Interviewer: The starting design is a nanobody against the Microbotryomycetes enzyme MESH1, a guanosine-3',5'-bis(diphosphate) 3'-pyrophosphohydrolase.

Nanobody: QVQLVESGGGLVQAGGSLRLSCAASGRTSTINAMGWFRQAQGKEREFVATITWDDGETYYTNSVKGRFTISRDDATNTVYLQMNSLKPEDTAIYYCAAMVSAGGPRLGQAEWYAYWGQGTQVTVSS

Target: MSLTADLPLTPITTDPSLTFQLLSTAHFAAVAHSQQRRKSPSSPAYVQHPLHVAALLASPASSLHPNPPVEVLQAAMLHDVIEDTETTVQELRERFGDVVTNIVLECSDDKSLSKEARKQAQIDHSPHKSDEAKHVKLADKLSNLTDLMSAKGRPAGWSVQRIQEYFVWSKRVTDSCKHVNPGLGEKLDEIYRSGTFELGGKTYKCHPDCE

Predicted structure:
């Protein structure tokens, strides 16, 4: 019996700079969001969201699997840093280059508009986004919708109507993007078609008007 | 994925006029605004004018208001800068730029523009 066998470890056998790019991007996002929390009851770190968005894009459910472009994953991890943190566009370009930054800019709202106008602008602009930004948009919505479907992930105090309005709005944004990622598109369609959530001991349809 | 090509620069006497054009090609559907920046020798690039794609609103830096007019042709994805009453201080390389983010108060900030042309020289002699 050989007692010298070690447990096998899986070395990274592809471009080693890819590992550094992804981990350093995740670290940057975590630092940038360090003072920001999600609005669910346990107030977890905000960076959970952009990391989840990148993970969805890399997951087997995504049509980008198994070879998602590194720049799309980086943009997913960074997609809220301009909008939500003190990170400047110049800083982002210097650290991550123009390709990643331009995808992040496509994902950034006009802060001078009211909340309602920003939501309408997402609907109006989503058909015209680059394929890269459309991937990020799909994963972003899927991450947020998944949170809304559970009491653990849902912001405190939302009414059934407010929750359902979010799903209705989200479908209007994602319908024009689904063609770039049929895998994530099908996940979203399953939620819109047949997804439910529980609130106050009762079960409700996520999207009230879908079959 | 957007390419911008400027034309129309040149040498002109003070008080004269020039018309710059910038043709966009490639993934032009992503464009939310197009405009012009300029850079004089030894100075920082500065905002000149921008027009938004959705509603056609125009924005100008103060030193060119009343003298410069920005316009667009949707059919050709081209913007124009009509420059009248030119002054020696207008001498610069003029760059066309395109924004892909939702616009807002950042229209005058160069770092928010995703695509840039190569520039065209405008020289105004006294």

How does the nanobody sit?

Designer: Mostly on its CDR3 loop. Numbering each chain sequentially, without an antibody scheme, binder residues 111 to 114 lie against target helices, while 100 to 105 reach from target Leu105 and Glu106 to the loop around Asp110. CDR1 meets target residues 128 to 130, and CDR2 reaches target His125. All structures and outcomes here are computed, with no experimental confirmation.

Interviewer: What is the expected outcome of the binder substitutions Asn32Thr, Val100Lys and Trp112Arg?

Designer: Asn32 grazes target His125, Val100 rests on target Glu106, and Trp112 covers target Ile82, Val89 and Leu105. Binding is probably greatly diminished, and no reliable pose emerges. Putting a charge on that hydrophobic patch is a plausible cause, though nothing isolates it.

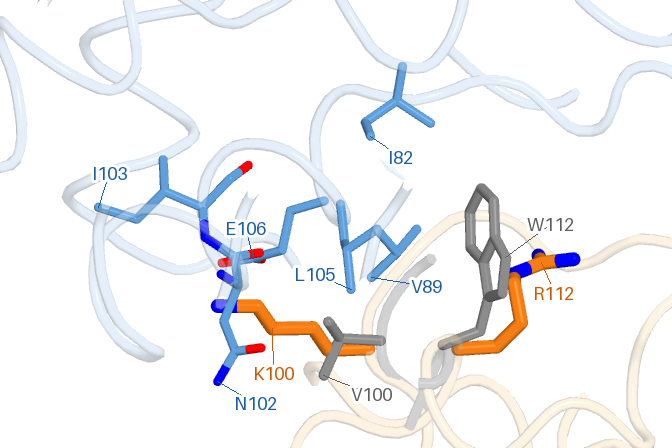
Trp112Arg and Val100Lys overlaid on the earlier pose, with old side chains gray, new ones orange, and target residues including Ile82, Val89 and Glu106 blue. These views use one predicted model apiece and draw its polar contacts as dashes; some don't hold up in repeat predictions, and the text doesn't count them.

Interviewer: Briefly, what should Asp54Ser, Val100Phe and Pro105Gly do?

Designer: Asp54 hydrogen-bonds to target His125, while Val100 and Pro105 lean on target Glu106 and Ser112. The set is expected to diminish binding sharply. The nanobody has no clear placement; serine may be too short for the bond, and glycine may loosen the loop.

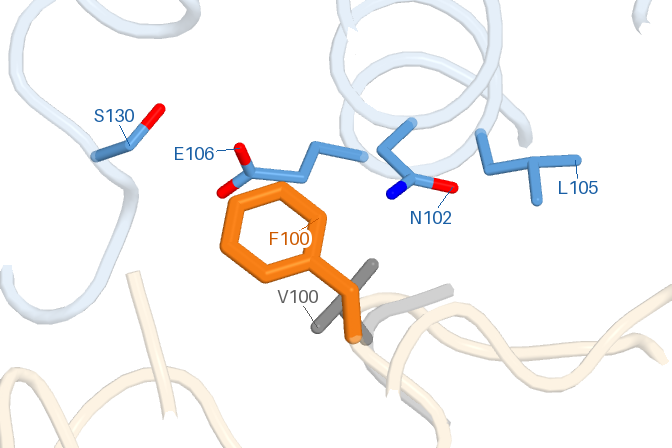
Val100Phe overlaid on the earlier pose, beside target Asn102, Leu105 and Glu106.

Interviewer: How do Trp53Arg, Glu57Lys and Gly108Glu change binding?

Designer: None of the original residues touches the target steadily. The substitutions boost predicted binding, making this the running best. Arg53 only brushes target His128 and the others make no lasting contact, so the contacts don't explain the gain.

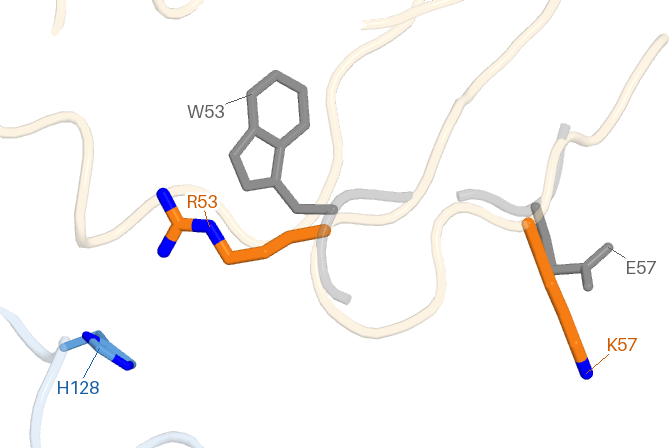
Trp53Arg and Glu57Lys with target His128.

Interviewer: True or false: Ser29Leu with Ala114Gln would raise affinity.

Designer: Ser29 now skims target His128, and Ala114 sits against target Asn102. False; predicted affinity falls steeply, with no dependable pose. Either larger side chain could be crowding the interface.

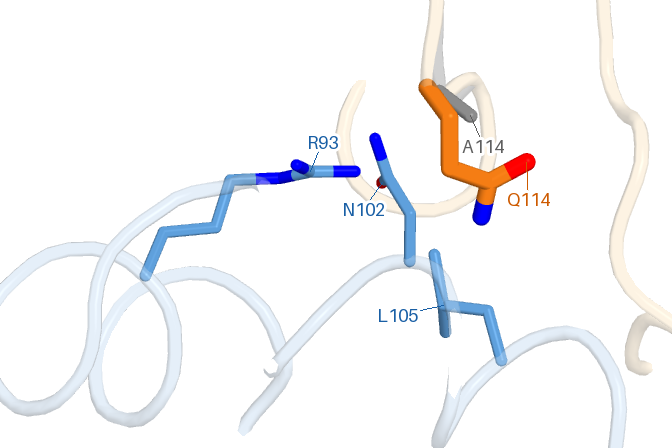
Ala114Gln overlaid on the earlier pose, near target Arg93, Asn102 and Leu105.

Interviewer: Do Asn32Tyr and Gly103Gln damage the interface?

Designer: Asn32 and Gly103 have only glancing contact with target His125 and Asp110, respectively. No, they likely benefit binding, and both carry forward. Gln103 hydrogen-bonds to the backbone of target Ser108 and Asp109 and rests on Asp110, while Tyr32 still just grazes His125. Binder Arg53 settles against target His128, and binder Ser101 bonds to the backbone of target Leu105. Glutamine's amide suits exposed backbone, which may contribute.

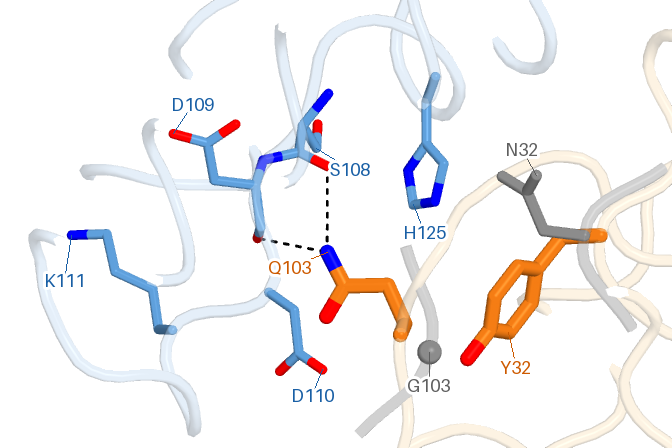
Gly103Gln and Asn32Tyr with target Ser108, Asp109, Asp110 and His125.

Interviewer: I need something at least as good as the running best. Does Ser101Phe with Gln103Gly clear that bar?

Designer: Ser101 and Gln103 make those new bonds to the target backbone. Yes, the variant is predicted to surpass the running best, and replaces it. Phe101 lies across target Ser108, Asp109 and Asp110, with Gly103 hardly touching. Binder Ser29 closes on target His128, while binder Arg53 and Pro105 ease away from the target. The broad ring may more than repay the lost hydrogen bonds, perhaps with glycine making room.

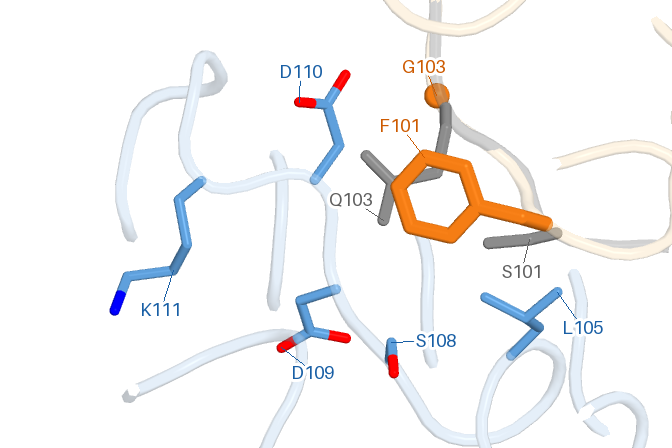
Ser101Phe and Gln103Gly with target Leu105, Ser108, Asp109 and Asp110.

Interviewer: What outcome is expected from Asp54Ser, Phe101Leu and Pro105Tyr?

Designer: Asp54 bonds to target His125, Phe101 covers the target loop, and Pro105 skims target Asp110 and Ser112. Probably much weaker binding. There is no trustworthy pose, but giving up both the hydrogen bond and the flat ring could be responsible.

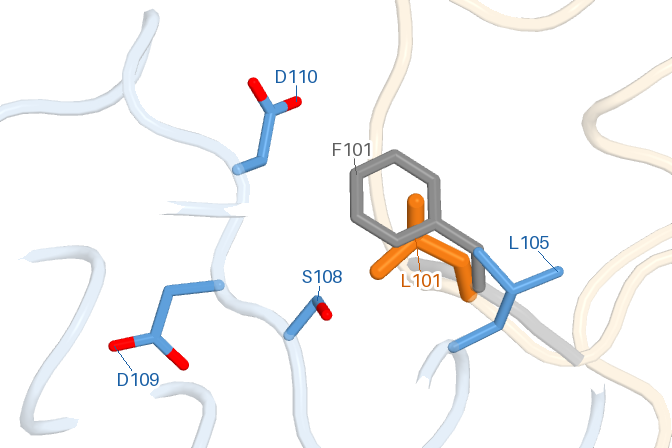
Phe101Leu with target Leu105, Ser108, Asp109 and Asp110.

Interviewer: In short, what is the expected effect of Ser29Asp, Tyr32Glu and Val100Ile?

Designer: The current residues rest on target His128, His125 and Glu106, in that order. Binding is expected to drop heavily, leaving no clear pose. The added acids may be unwelcome on a target face already carrying Glu106, Asp110 and Asp131.

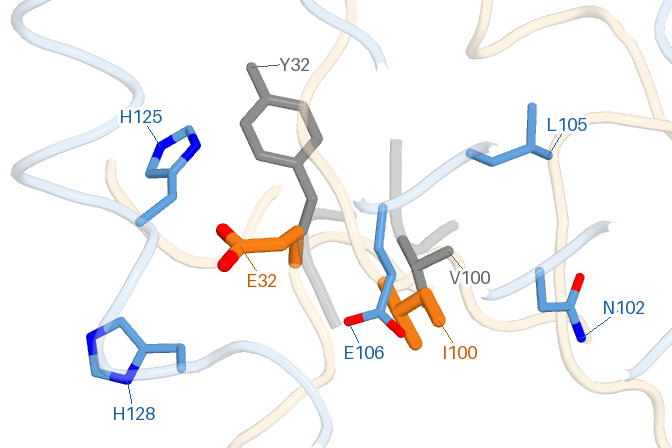
Val100Ile and Tyr32Glu with target Glu106, His125 and His128.

Interviewer: Explain how Ser29Ile, Gly103Arg and Tyr115Arg change binding.

Designer: Ser29 meets target His128, Gly103 brushes target Asp110, and Tyr115 has no stable target contact. The set badly erodes predicted binding, and the placement becomes uncertain. Arginine might seem suited to the acidic target loop, but may not fit beside binder Phe101.

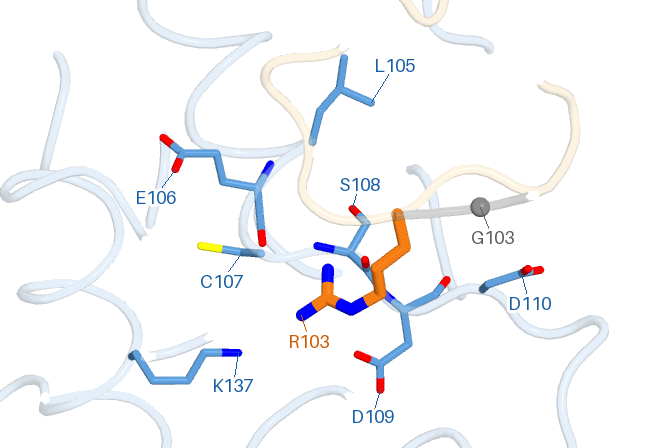
Gly103Arg overlaid on the earlier pose, near target Glu106, Asp109 and Asp110.

Interviewer: True or false: Arg27Asn, Ser29Arg and Pro105Gln would raise affinity.

Designer: Arg27 forms a salt bridge with target Glu132, Ser29 rests on target His128, and Pro105 grazes target Asp110 and Ser112. True, modelled affinity rises, and this becomes the running best. Arg29 lies along target His128, hydrogen-bonds to the Lys129 backbone and pairs with Asp131. Gln105 rests on target Ser112, while Asn27 just brushes target Ser130. Together these contacts seem to outweigh the lost bridge and Arg29's closeness to the target's positive Lys134.

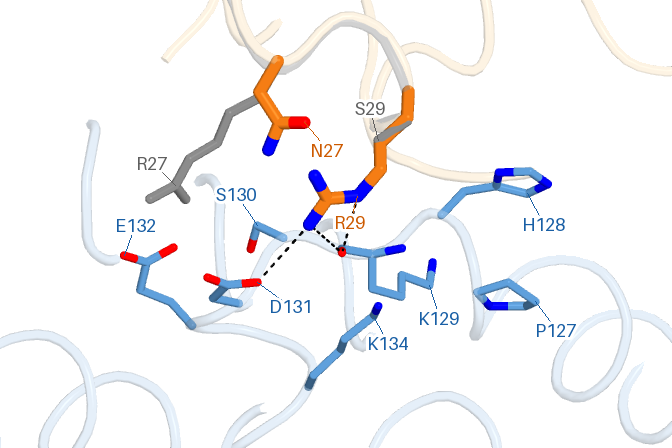
Ser29Arg and Arg27Asn with target His128, Lys129, Asp131, Glu132 and Lys134.

Interviewer: Would Asn27Arg, Arg29Ser and Phe101Gly harm the interface?

Designer: Asn27 and Arg29 hold the contacts just described, and Phe101 spans target Ser108 to Asp110. Yes, binding likely suffers greatly. Arg27 regains target Glu132, but Ser29 and Gly101 scarcely reach the target. The backbones of binder Gly104 and Ala114 also lose their bonds to target Asp110 and Asn102, suggesting that the ring may help seat CDR3.

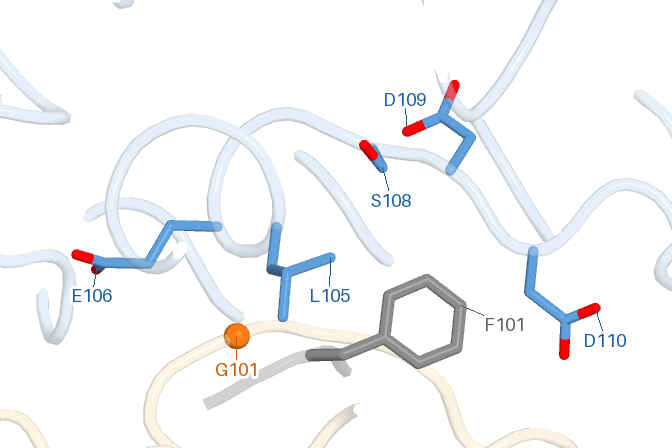
Phe101Gly with target Leu105, Glu106 and Ser108 to Asp110.

Interviewer: Does Asp54Trp with Tyr113Glu at least match the running best?

Designer: Asp54 bonds to target His125, and the Tyr113 backbone to target Arg93. No, it is predicted to fall far short, without a credible pose. Tryptophan may be too bulky, and although glutamate could keep a backbone bond, tyrosine may support the loop's shape.

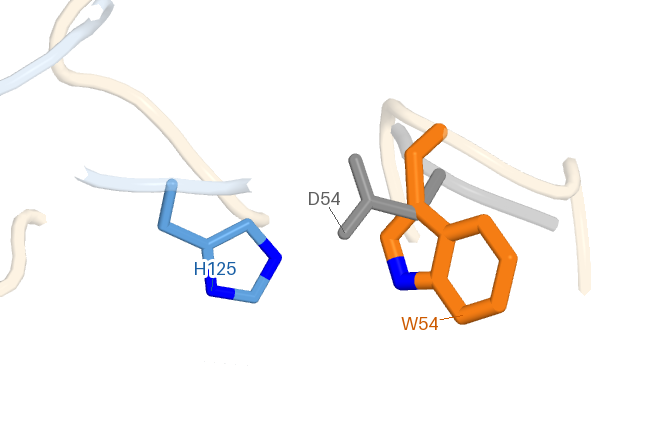
Asp54Trp overlaid on the earlier pose, beside target His125.

Interviewer: What is the likely result of Arg29Leu, Tyr32Ile and Glu111Trp?

Designer: Arg29 bridges to target Asp131, Tyr32 leans on target His125, and Glu111 touches target Val89 while its backbone bonds to Arg93. Probably a large loss of binding. No pose is convincing, but leucine cannot reproduce arginine's polar contacts, which may be part of the reason.

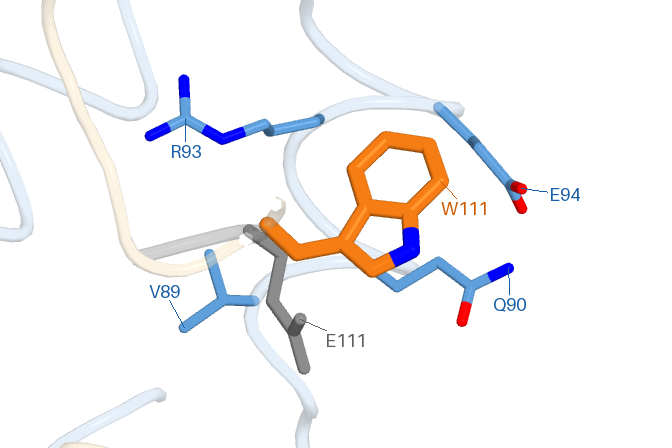
Glu111Trp with target Val89, Gln90, Arg93 and Glu94.

Interviewer: Give me the short answer on Tyr32Asp, Asp54Asn and Phe101Gln.

Designer: Tyr32 and Asp54 share target His125, and Phe101 covers the target loop. This round is expected to diminish binding greatly. Asn54 keeps the hydrogen bond, but Asp32 only skims His125, and binder Ala102 and Gln105 lose their packing against target His125 and Ser112. Gln101 bonds to target Lys129, and binder Arg106 to the backbone of target Asp109. New hydrogen bonds apparently fail to replace the lost packing.

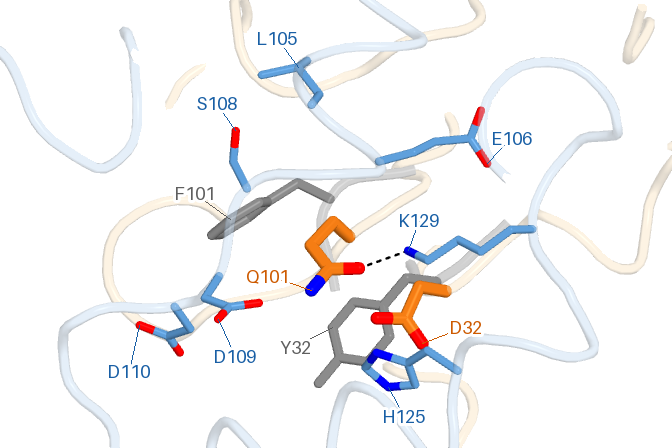
Phe101Gln and Tyr32Asp with target Asp109, Asp110, His125 and Lys129.

Interviewer: How does binding respond to Tyr32Gly and Asp54Ser?

Designer: Both current residues engage target His125. The pair severely erodes computed binding. Neither replacement keeps a steady contact. Binder Phe101 leaves its loop for target His125 and His128, and binder Gly103 bonds backbone to backbone with target Ser108. The ring may be filling vacated space at the cost of its former site.

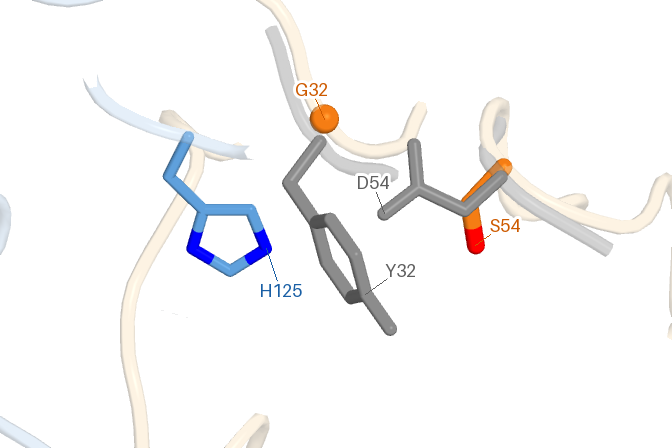
Tyr32Gly and Asp54Ser with target His125.

Interviewer: True or false: Arg29Ser with Val100Phe would raise affinity.

Designer: Arg29 engages target His128, Lys129 and Asp131, and Val100 sits on target Glu106. False; predicted affinity goes far down. Ser29 only brushes His128, while Phe100 touches target Asn102 and Glu106. The pose shifts: binder Asp54 loses its bond, and binder Phe101 trades target Ser108 and Asp109 for His125, His128 and Lys129. Extra bulk may displace a binder that has also lost an anchor.

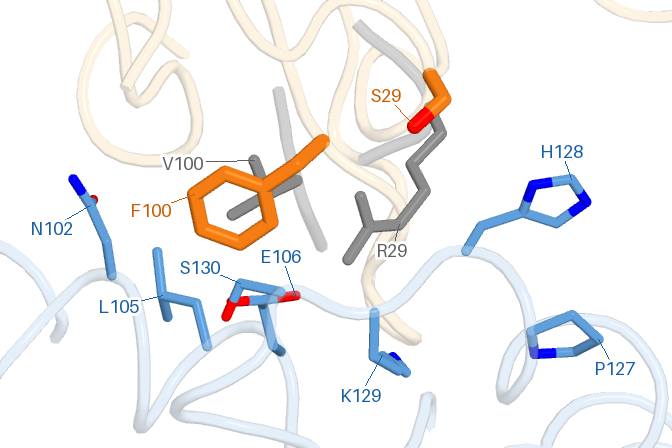
Val100Phe and Arg29Ser with target Asn102, Glu106 and His128.

Interviewer: Which design is best overall?

Designer: The one combining Arg27Asn, Ser29Arg, Asn32Tyr, Trp53Arg, Glu57Lys, Ser101Phe, Pro105Gln and Gly108Glu. It is predicted to bind far better than the start, with a confidently modelled interface.

Its sequence: QVQLVESGGGLVQAGGSLRLSCAASGNTRTIYAMGWFRQAQGKEREFVATITRDDGKTYYTNSVKGRFTISRDDATNTVYLQMNSLKPEDTAIYYCAAMVFAGGQRLEQAEWYAYWGQGTQVTVSS

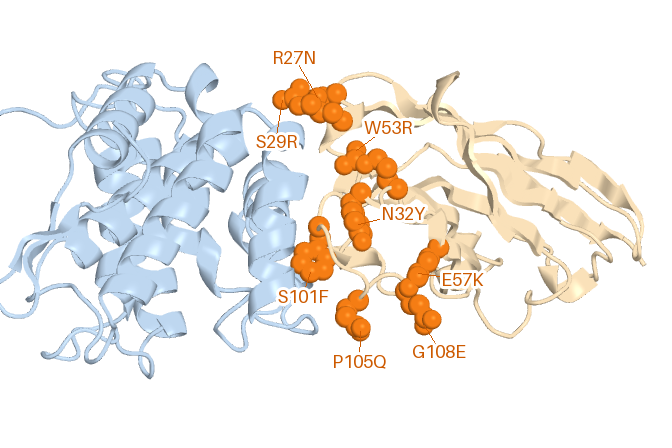
The final complex, with the target pale blue, the binder pale orange, and side chains that differ from the start as orange spheres.

Interviewer: So what does this target want from a binder?

Designer: The predictions favor a large hydrophobic side chain, Trp112, over target Ile82, Val89 and Leu105, with the neighboring binder backbone bonding to target Arg93 and Asn102. They favor an aromatic Phe101 across the target's Ser108 to Asp110 loop, with compact Val100 on target Glu106, the Gly104 backbone on Asp110, and Gln105 on Ser112. Long, positive Arg29 reaches target Asp131, while aromatic Tyr32, small Ala102 and hydrogen-bonding Asp54 gather around target His125.

They disfavor variants with acids at binder position 32, larger residues at 100, no ring at 101, a charge at 112, or replacements for Arg29 or Asp54. Since every round combines substitutions, each single-position preference remains an inference.